# Editing an antibody Fv against a putative restriction endonuclease

The target was a putative restriction endonuclease from Thermodesulfobacteriota.

Target sequence: MALTSSSLYHSAIAINIGGELVKQKEFRAHSELTVVIDGADYQPDLSVYKRKILHFISEQDEPKTEELPLLAIEIVSPSQTMNELIKKAEFYVGSGVPSVWIVHPQTHSITVKSQVETKIYHEGVLEDMTGIKVDLGVVFED

Starting Fv, numbered sequentially along each chain: VH: EVKLEESGGGLVQPGGSMKLSCAASGFTFSEHTADWVRQSPEKGLEWVAEIGSKLLDYAIHYAESVKGRFTVSRDDSKSSVYLQMNSLRAEDTGIYYCSGKYLVYWGQGTLVTVSA VL: QVVLTQSPGIMSASPGEKVTITCSASSSVRAIYWFQQKPGTSPKLWIYSASFLFSGVPARFRGSGSGTSYSLTISRMEAEDAATYYCQQRSISSVTFGGGTKLEIK

The two are predicted to dock like this:
Amino acid sequence: MALTSSSLYHSAIAINIGGELVKQKEFRAHSELTVVIDGADYQPDLSVYKRKILHFISEQDEPKTEELPLLAIEIVSPSQTMNELIKKAEFYVGSGVPSVWIVHPQTHSITVKSQVETKIYHEGVLEDMTGIKVDLGVVFED
Amino acid sequence: EVKLEESGGGLVQPGGSMKLSCAASGFTFSEHTADWVRQSPEKGLEWVAEIGSKLLDYAIHYAESVKGRFTVSRDDSKSSVYLQMNSLRAEDTGIYYCSGKYLVYWGQGTLVTVSA
Amino acid sequence: QVVLTQSPGIMSASPGEKVTITCSASSSVRAIYWFQQKPGTSPKLWIYSASFLFSGVPARFRGSGSGTSYSLTISRMEAEDAATYYCQQRSISSVTFGGGTKLEIK
């Protein structure tokens, strides 16, 4: 699995999303955590889990997880095609990830994809089926 | 309205062959993985085969019980998925369901009976 | 291959009773799906990704669990809930179903 390519807009939006996610204490967000699915490595730009205590001072840190996130977030960068990101999102959904967001910097929109529907948000507060929320005004704030 | 319609089932002798078809409508078939699932009183629900969408490079997987004997295929221009079943055995008897979008959409099933 | 063992195989419940159906996996699974099937009909996706209710599923249903242990709970049994319930898991190499739990109304 190739590392996710970053860009000026991609990196700024990733932090804006992270800021919205860290406020939600029911969940734990990760940046670029490697998730192992059926023996292969995948690295969403952001991933969100039900919160559990990690005990940062313990020696139980790991380079990868086999636990699927509630939400995988992919942020479009200039070097990626939409087909590549749609394929990745379909794979995450088929693997059991409840929610996948494709974040589109150029259109200031977020596509939420799940096993049951696809919905595009252009403004306001997004809340997906997992209860995870972001304010698109904050996400895309320049 | 989403609809999946299986056809091609019937009575066949052990060692024989049969091809099942499934026609889809009411959704963009080409964007979704398609599956075959069968059901019998003895085994309950049993997944048989899966064929991915074009975006997944049409990846194919089979249950071990049918590998080498069954071939799944699809024709996106006809919104259809097929199951070629060869070297049929009595334990292949059951209702065969076509399913789409990772088992979200289901047809009504077609009965396959393998009996001498 | 992951084997899913459902318990009980068959049970009855009176209207208003709490019902719990379990699904045990032979090894840790990524996610569990639940299907409801009534006689003469095809299965219907009921609960996806362990705990999320599919569209149209009554709020009295709940899914829970992780790792190797999962359950489907009905907080208050209704006559329309009588059906067979199957758990299912998916991996890249295979999809497997549990043996089913037949739930009857008393």
């Amino acid at each position: 699995m190739a590392l996710t390519s970053s860009s000026l807009y991609h990196s700024a939006i990733a932090i804006n999303i992270g800021g919205e996610l860290v406020k939600q204490k029911e969940f734990r967000a990760h940046s670029e955590l490697t998730v192992v699915i059926d023996g292969a490595d995948y690295q969403p730009d952001l991933s969100v889990y039900k919160r559990k205590i990690l005990h940062f001072i313990s020696e139980q840190d790991e380079p990868k997880t086999e636990e699927l996130p509630l939400l995988a977030i992919e942020i479009v960068s200039p070097s990626q095609t939409m087909n590549e990101l749609i394929k990745k999102a379909e794979f995450y959904v088929g693997s059991g990830v409840p929610s996948v967001w494709i974040v589109h910097p150029q259109t200031h929109s977020i596509t939420v994809k799940s096993q049951v529907e696809t919905k595009i948000y252009h403004e306001g507060v997004l809340e997906d089926m997992t209860g995870i929320k972001v304010d698109l005004g904050v996400v895309f704030e320049d | 309205e989403v609809k999946l319609e299986e056809s091609g089932g019937g009575l066949v002798q052990p060692g024989g062959s049969m091809k099942l078809s499934c026609a889809a409508s009411g959704f963009t078939f080409s964007e979704h993985t398609a599956d075959w699932v069968r059901q019998s009183p003895e085994k309950g629900l049993e997944w048989v085969a899966e064929i991915g969408s074009k975006l997944l490079d049409y990846a194919i997987h089979y249950a071990e019980s049918v590998k080498g004997r069954f071939t799944v295929s699809r024709d996106d221009s006809k919104s259809s998925v097929y199951l070629q079943m060869n070297s049929l055995r009595a334990e292949d008897t059951g209702i065969y369901y076509c399913s789409g979008k990772y088992l979200v959409y289901w047809g009504q099933g077609t009965l396959v009976t393998v009996s001498a | 291959q992951v084997v899913l063992t459902q318990s009980p195989g068959i049970m009855s419940a009176s209207p208003g009773e709490k019902v719990t159906i379990t699904c045990s996996a032979s090894s840790s699974v990524r996610a569990i799906y639940w299907f409801q099937q009534k006689p003469g009909t095809s299965p219907k996706l009921w609960i996806y990704s362990a705990s999320f209710l599919f569209s149209g599923v009554p709020a009295r249903f709940r899914g829970s669990g992780s790792g190797t242990s999962y359950s489907l709970t009905i907080s208050r049994m209704e006559a329309e809930d009588a059906a067979t319930y199957y758990c299912q898991q998916r991996s890249i190499s295979s999809v497997t179903f549990g043996g089913g739990t037949k739930l009857e109304i008393k």

All structures and outcomes described here were computed predictions of the interface, not measurements.

## L:R30K/L:F52M

The predicted effect of L:R30K/L:F52M was reduced target engagement relative to the starting design, the first incumbent. (L: and H: mark the binder's light and heavy chains; target residues have no prefix.) L:R30 had rested against I37 and L68, and L:F52 against L70, P98, M129 and T130. The candidate could not be placed reliably, so neither edit could be singled out.

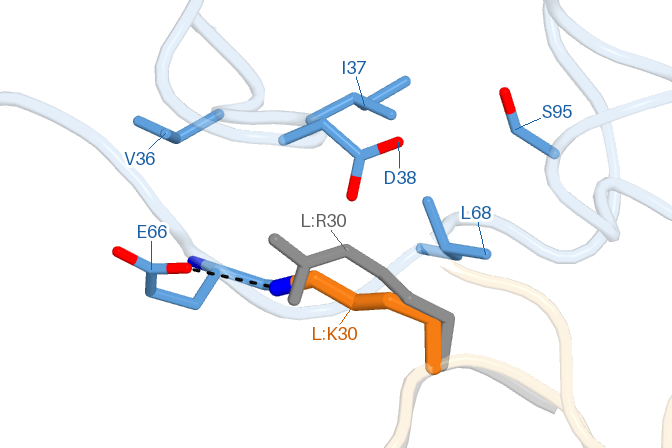
L:R30K is shown near target I37, E66 and L68, with the old side chain gray, the new one orange and the target blue. Here and below, any dashes link polar atoms that lie close in one sampled model; the text follows the consensus of the predictions, so the two can differ.

## H:E31A/H:V104E

When H:E31A/H:V104E was applied, modelled binding weakened greatly. H:E31 had only grazed E90, while H:V104 lay against Q115. No dependable pose emerged, although a charge replacing valine may have been costly to bury.

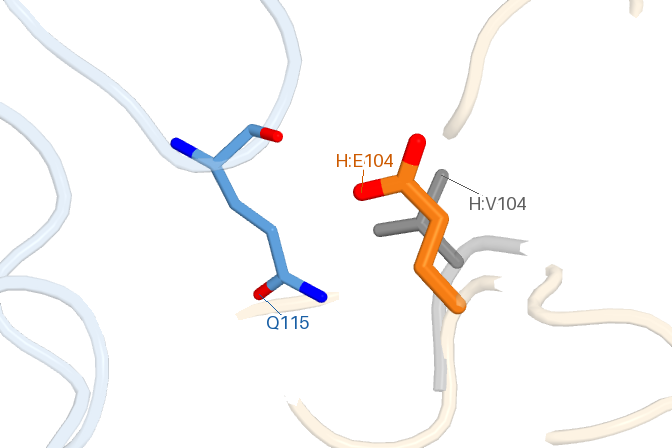
H:V104E is shown beside target Q115.

## L:S49L/L:F52Y

The L:S49L/L:F52Y edits sharply reduced predicted affinity. In CDR-L2, L:S49 had hydrogen-bonded to the G96 backbone and touched P98, as L:F52 also did. Leucine lacks serine's hydroxyl and both edits added bulk, but without a trustworthy pose, crowding remained a conjecture.

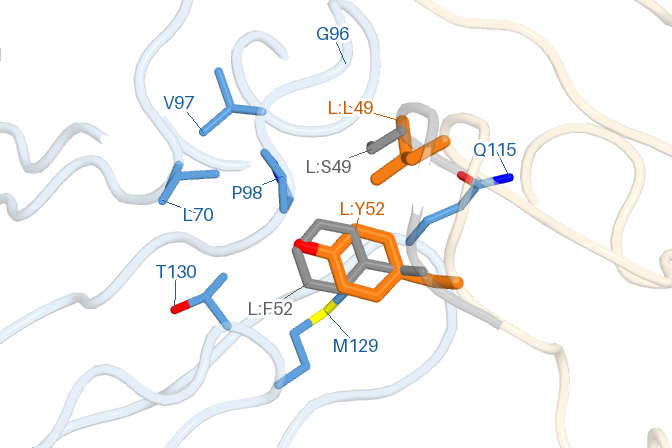
L:S49L/L:F52Y is shown with target L70, G96, P98 and M129.

## L:R30K/L:F54V

Predicted engagement improved greatly with L:R30K/L:F54V, and this candidate became the incumbent. In CDR-L1, the lysine gave up I37 but kept L68, formed a salt bridge with E66, and hydrogen-bonded to the backbones of V36 and E66. Its compact charged tip seemed to suit this cluster of oxygens.

L:V54 only brushed V116, against which the phenylalanine had packed. Elsewhere, L:Y33 and L:Y48 gained contact with Q115, while H:K101 lost its bond to that residue's backbone. Since L:R30K had also appeared in the first candidate, the accompanying edit evidently mattered.

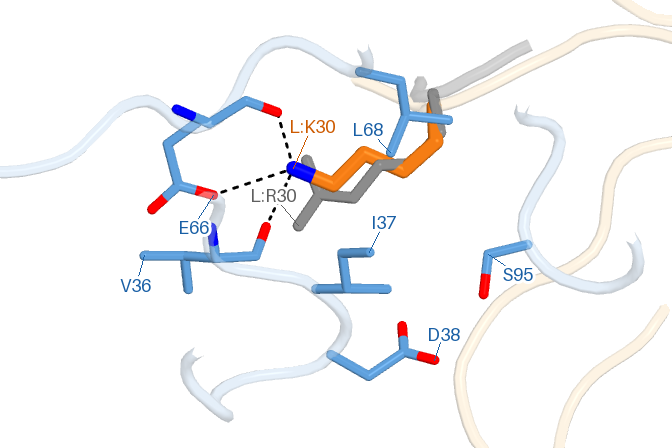
L:R30K is shown with target V36, I37, E66 and L68.

## H:Y102S/L:F52L

With H:Y102S/L:F52L applied, binding was expected to weaken greatly. H:Y102, in CDR-H3, had lain against G94 and Q115 and bonded to Q115 through its own backbone. The candidate's placement was uncertain, but removing two aromatic rings plausibly sacrificed much packing surface.

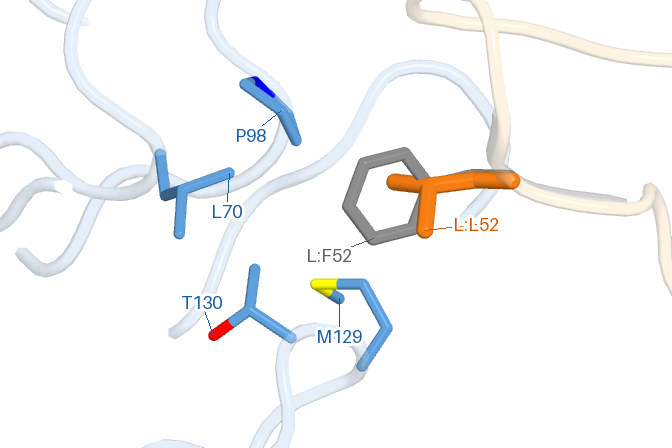
L:F52L is overlaid on the earlier design's pose, near target L70, P98, M129 and T130.

## L:Y33E/L:Y48L

The L:Y33E/L:Y48L edits lowered computed affinity substantially. Both tyrosines had touched Q115, and the framework residue L:Y48 also met V116. Smaller side chains may have left this loop poorly supported, though no reliable structure was available to confirm it.

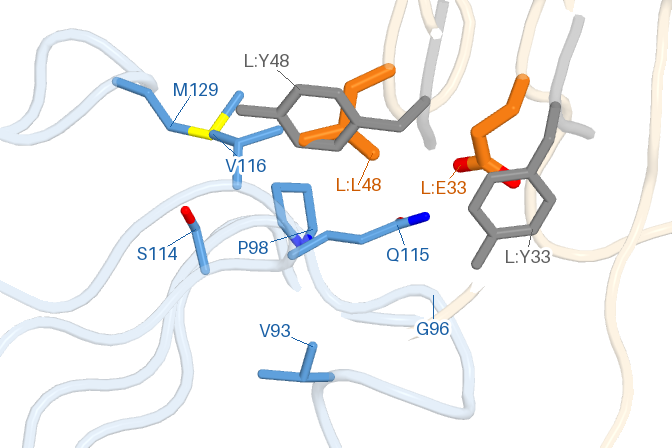
L:Y33E/L:Y48L is shown around target S114, Q115 and V116.

## H:Y102W/L:I92M

The effect of H:Y102W/L:I92M was improved predicted engagement, and both edits were carried forward. Tryptophan preserved the contacts with G94 and Q115 and added a hydrogen bond to E90. In CDR-L3, L:M92 kept its backbone bond to D38 but lacked isoleucine's packing there in this model. The broad indole ring was a plausible source of the gain, although the edits were not tested separately.

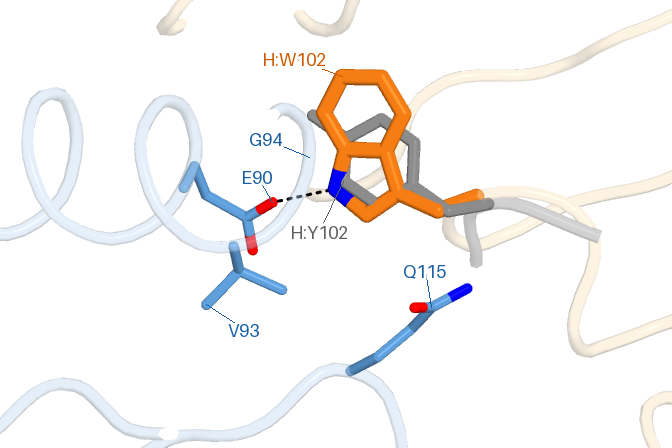
H:Y102W is shown with target E90, G94 and Q115.

## H:L55K/L:S93D

When H:L55K/L:S93D was introduced, predicted binding weakened. In CDR-H2, H:L55 had contacted N83 and I86, whereas lysine retained only I86. L:S93 had skimmed D38, and aspartate found no steady partner. Repulsion from D38 or poorer packing by lysine could have explained the decline.

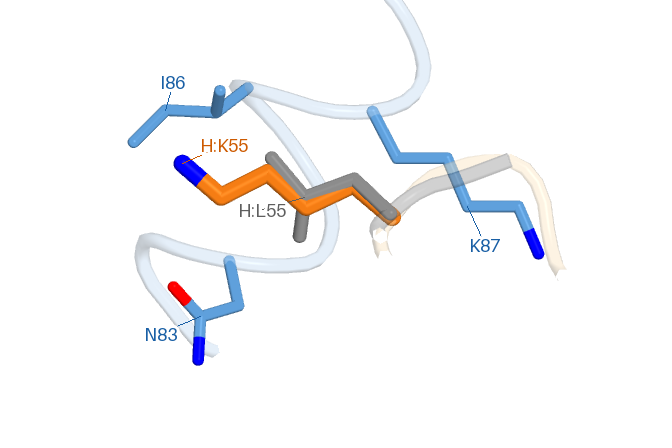
H:L55K is shown beside target N83, I86 and K87.

## L:Y33K/L:Y48M

The L:Y33K/L:Y48M edits greatly reduced modelled affinity. Locally, little seemed amiss: L:K33 hydrogen-bonded to Q115, and L:M48 kept Q115 and V116 while reaching M129. However, H:W102 lost its hydrogen bonds to E90 and Q115, suggesting that the light-chain edits had disturbed the seating of CDR-H3.

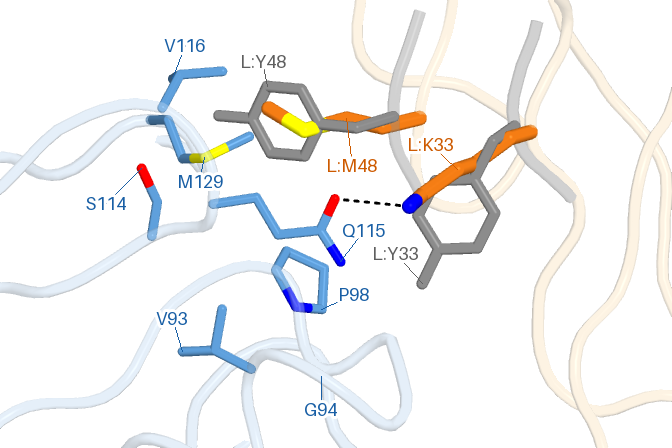
L:Y33K/L:Y48M is shown with target Q115, V116 and M129.

## L:K30Y/L:Y33F/L:F52I

Computed engagement with L:K30Y/L:Y33F/L:F52I fell far below the incumbent's. L:Y30 lay against I37 and L68 and bonded to the D38 backbone, but forfeited lysine's salt bridge and its bonds to V36 and E66. L:I52 lost P98, while L:F33 still touched Q115. These losses apparently outweighed new contacts from H:K101 to V116 and from L:R90 to G94.

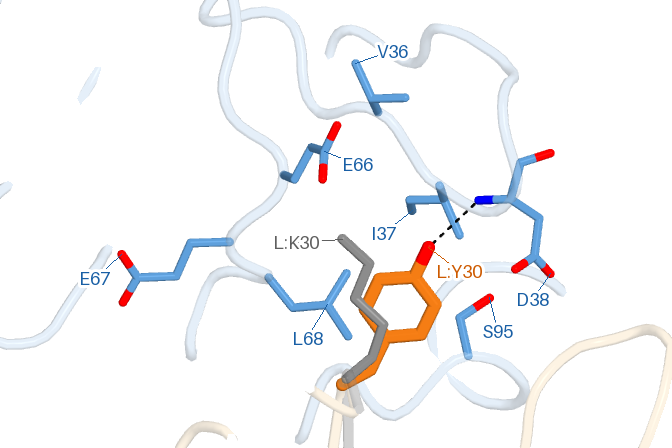
L:K30Y is shown with target V36, I37, D38, E66 and L68.

## H:H32N/H:T33N/L:Y33H

Once H:H32N/H:T33N/L:Y33H was applied, predicted binding strengthened, giving a new incumbent. Neither CDR-H1 asparagine held a steady contact, though H:H32 had grazed E90. L:H33 merely brushed G96 and Q115, where tyrosine had packed against Q115.

The edited residues' own contacts therefore did not explain the gain. It may have been indirect: H:L56 now met E90 and H:K101 met V116, although H:L55 left N83 and L:V54 left V116.

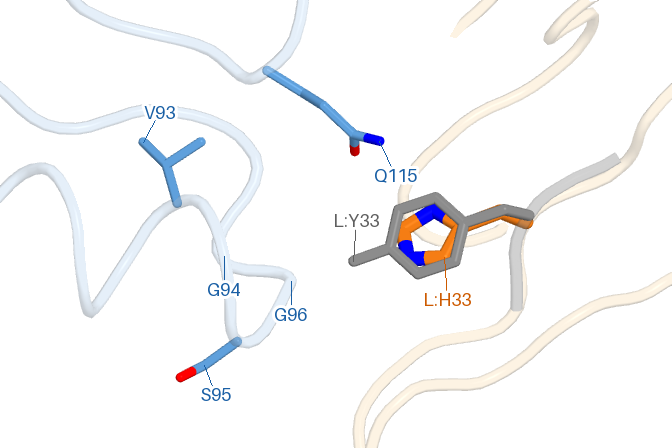
L:Y33H is shown near target G94, G96 and Q115.

## H:W102Y/L:S49N

The H:W102Y/L:S49N edits cut predicted affinity steeply. The restored tyrosine still hydrogen-bonded to E90 and Q115 but no longer packed against E90 or G94, suggesting that tryptophan offered more than a hydrogen bond. L:N49 reproduced serine's contacts, yet L:F52 lost L70, and L:K30 lost its V36 bond and E66 salt bridge. Either edit could have shifted the Fv.

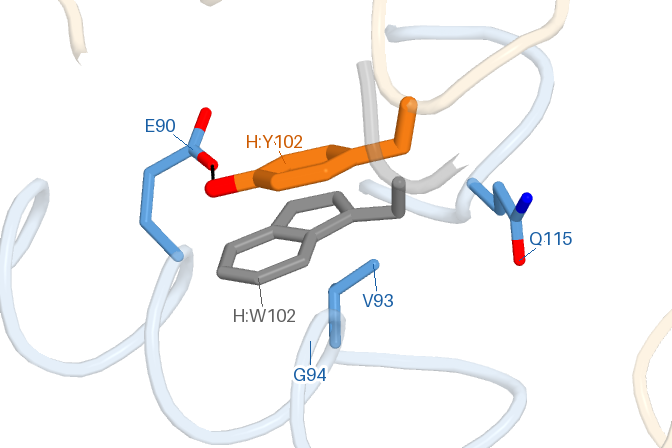
H:W102Y is shown with target E90, G94 and Q115.

## L:K30L/L:F52Y

The modelled effect of L:K30L/L:F52Y was much poorer engagement. Leucine kept L68 but could not make lysine's polar bonds. L:Y52 retained P98 and T130 while losing L70 and M129, perhaps because its hydroxyl suited this largely nonpolar patch poorly.

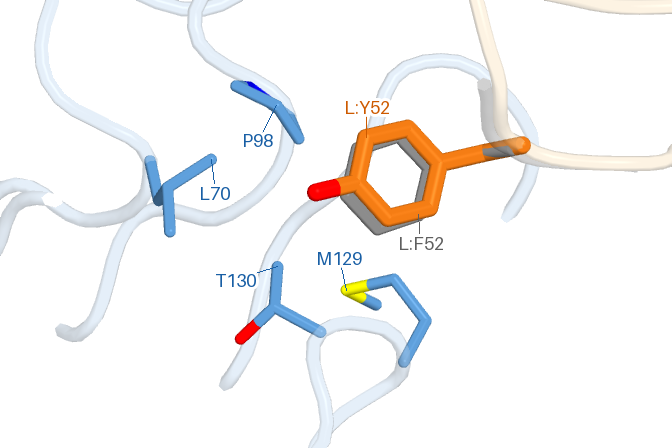
L:F52Y is shown with target L70, P98, M129 and T130.

## H:L55F/L:S49D/L:F52H

With H:L55F/L:S49D/L:F52H in place, binding was expected to be far weaker. H:F55 kept I86 and exchanged K87 for E90, while L:D49 lost the bond to G96. L:H52 touched M129 and bonded to its backbone but abandoned L70, P98 and T130. H:W102 also lost its E90 bond, and L:K30 its bonds to the target backbone. Scattered gains around V116 and M129 apparently did not compensate.

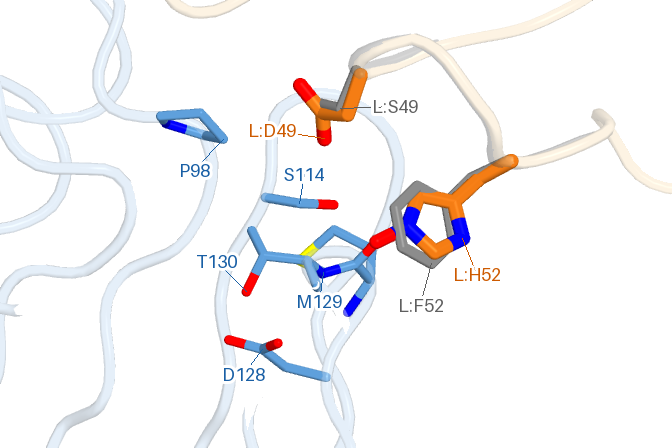
L:S49D/L:F52H is shown near target P98, M129 and T130, with the old binder overlaid on the new pose.

## The final design and what the target favored

The best design combined L:R30K/L:F54V, H:Y102W/L:I92M and H:H32N/H:T33N/L:Y33H. Its interface was confidently modelled, and its predicted binding far exceeded that of the starting Fv.

Final sequence: VH: EVKLEESGGGLVQPGGSMKLSCAASGFTFSENNADWVRQSPEKGLEWVAEIGSKLLDYAIHYAESVKGRFTVSRDDSKSSVYLQMNSLRAEDTGIYYCSGKWLVYWGQGTLVTVSA VL: QVVLTQSPGIMSASPGEKVTITCSASSSVKAIHWFQQKPGTSPKLWIYSASFLVSGVPARFRGSGSGTSYSLTISRMEAEDAATYYCQQRSMSSVTFGGGTKLEIK

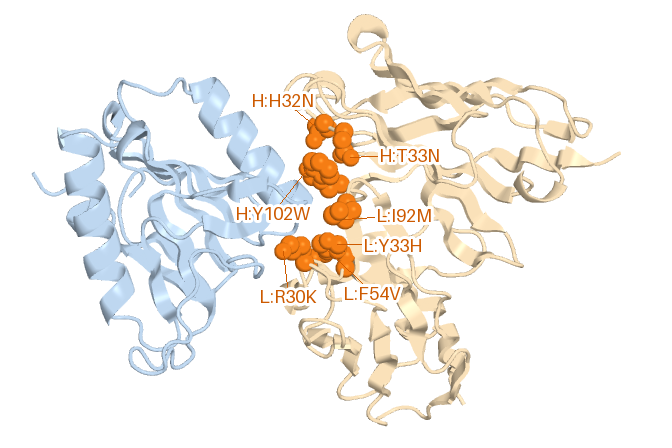
The final complex is shown with the target pale blue, the binder pale orange and side chains that differ from the start as orange spheres.

The predictions favored lysine at L:30, pairing with E66 and the backbones of V36 and E66, and tryptophan at H:102, spanning E90, G94 and Q115. In CDR-L2, they favored a small hydrogen-bonding serine at L:49 beside G96, and phenylalanine at L:52 against L70, P98, M129 and T130. Uncharged packing residues supported these sites: L:Y48 and H:V104 at the Q115 loop, and H:L55 and H:L56 along the helix bearing I86 and E90. The backbone of L:M92 held D38.

The predictions disfavored every candidate that replaced L:F52, L:S49 or L:Y48, or put a charge at L:33, H:55 or H:104. Because edits always came in groups, these preferences remained inferences. Overall, the models favored preserving the CDR-L2 patch, the lysine's polar bonds and the tryptophan's packing together over gaining a new contact at their expense.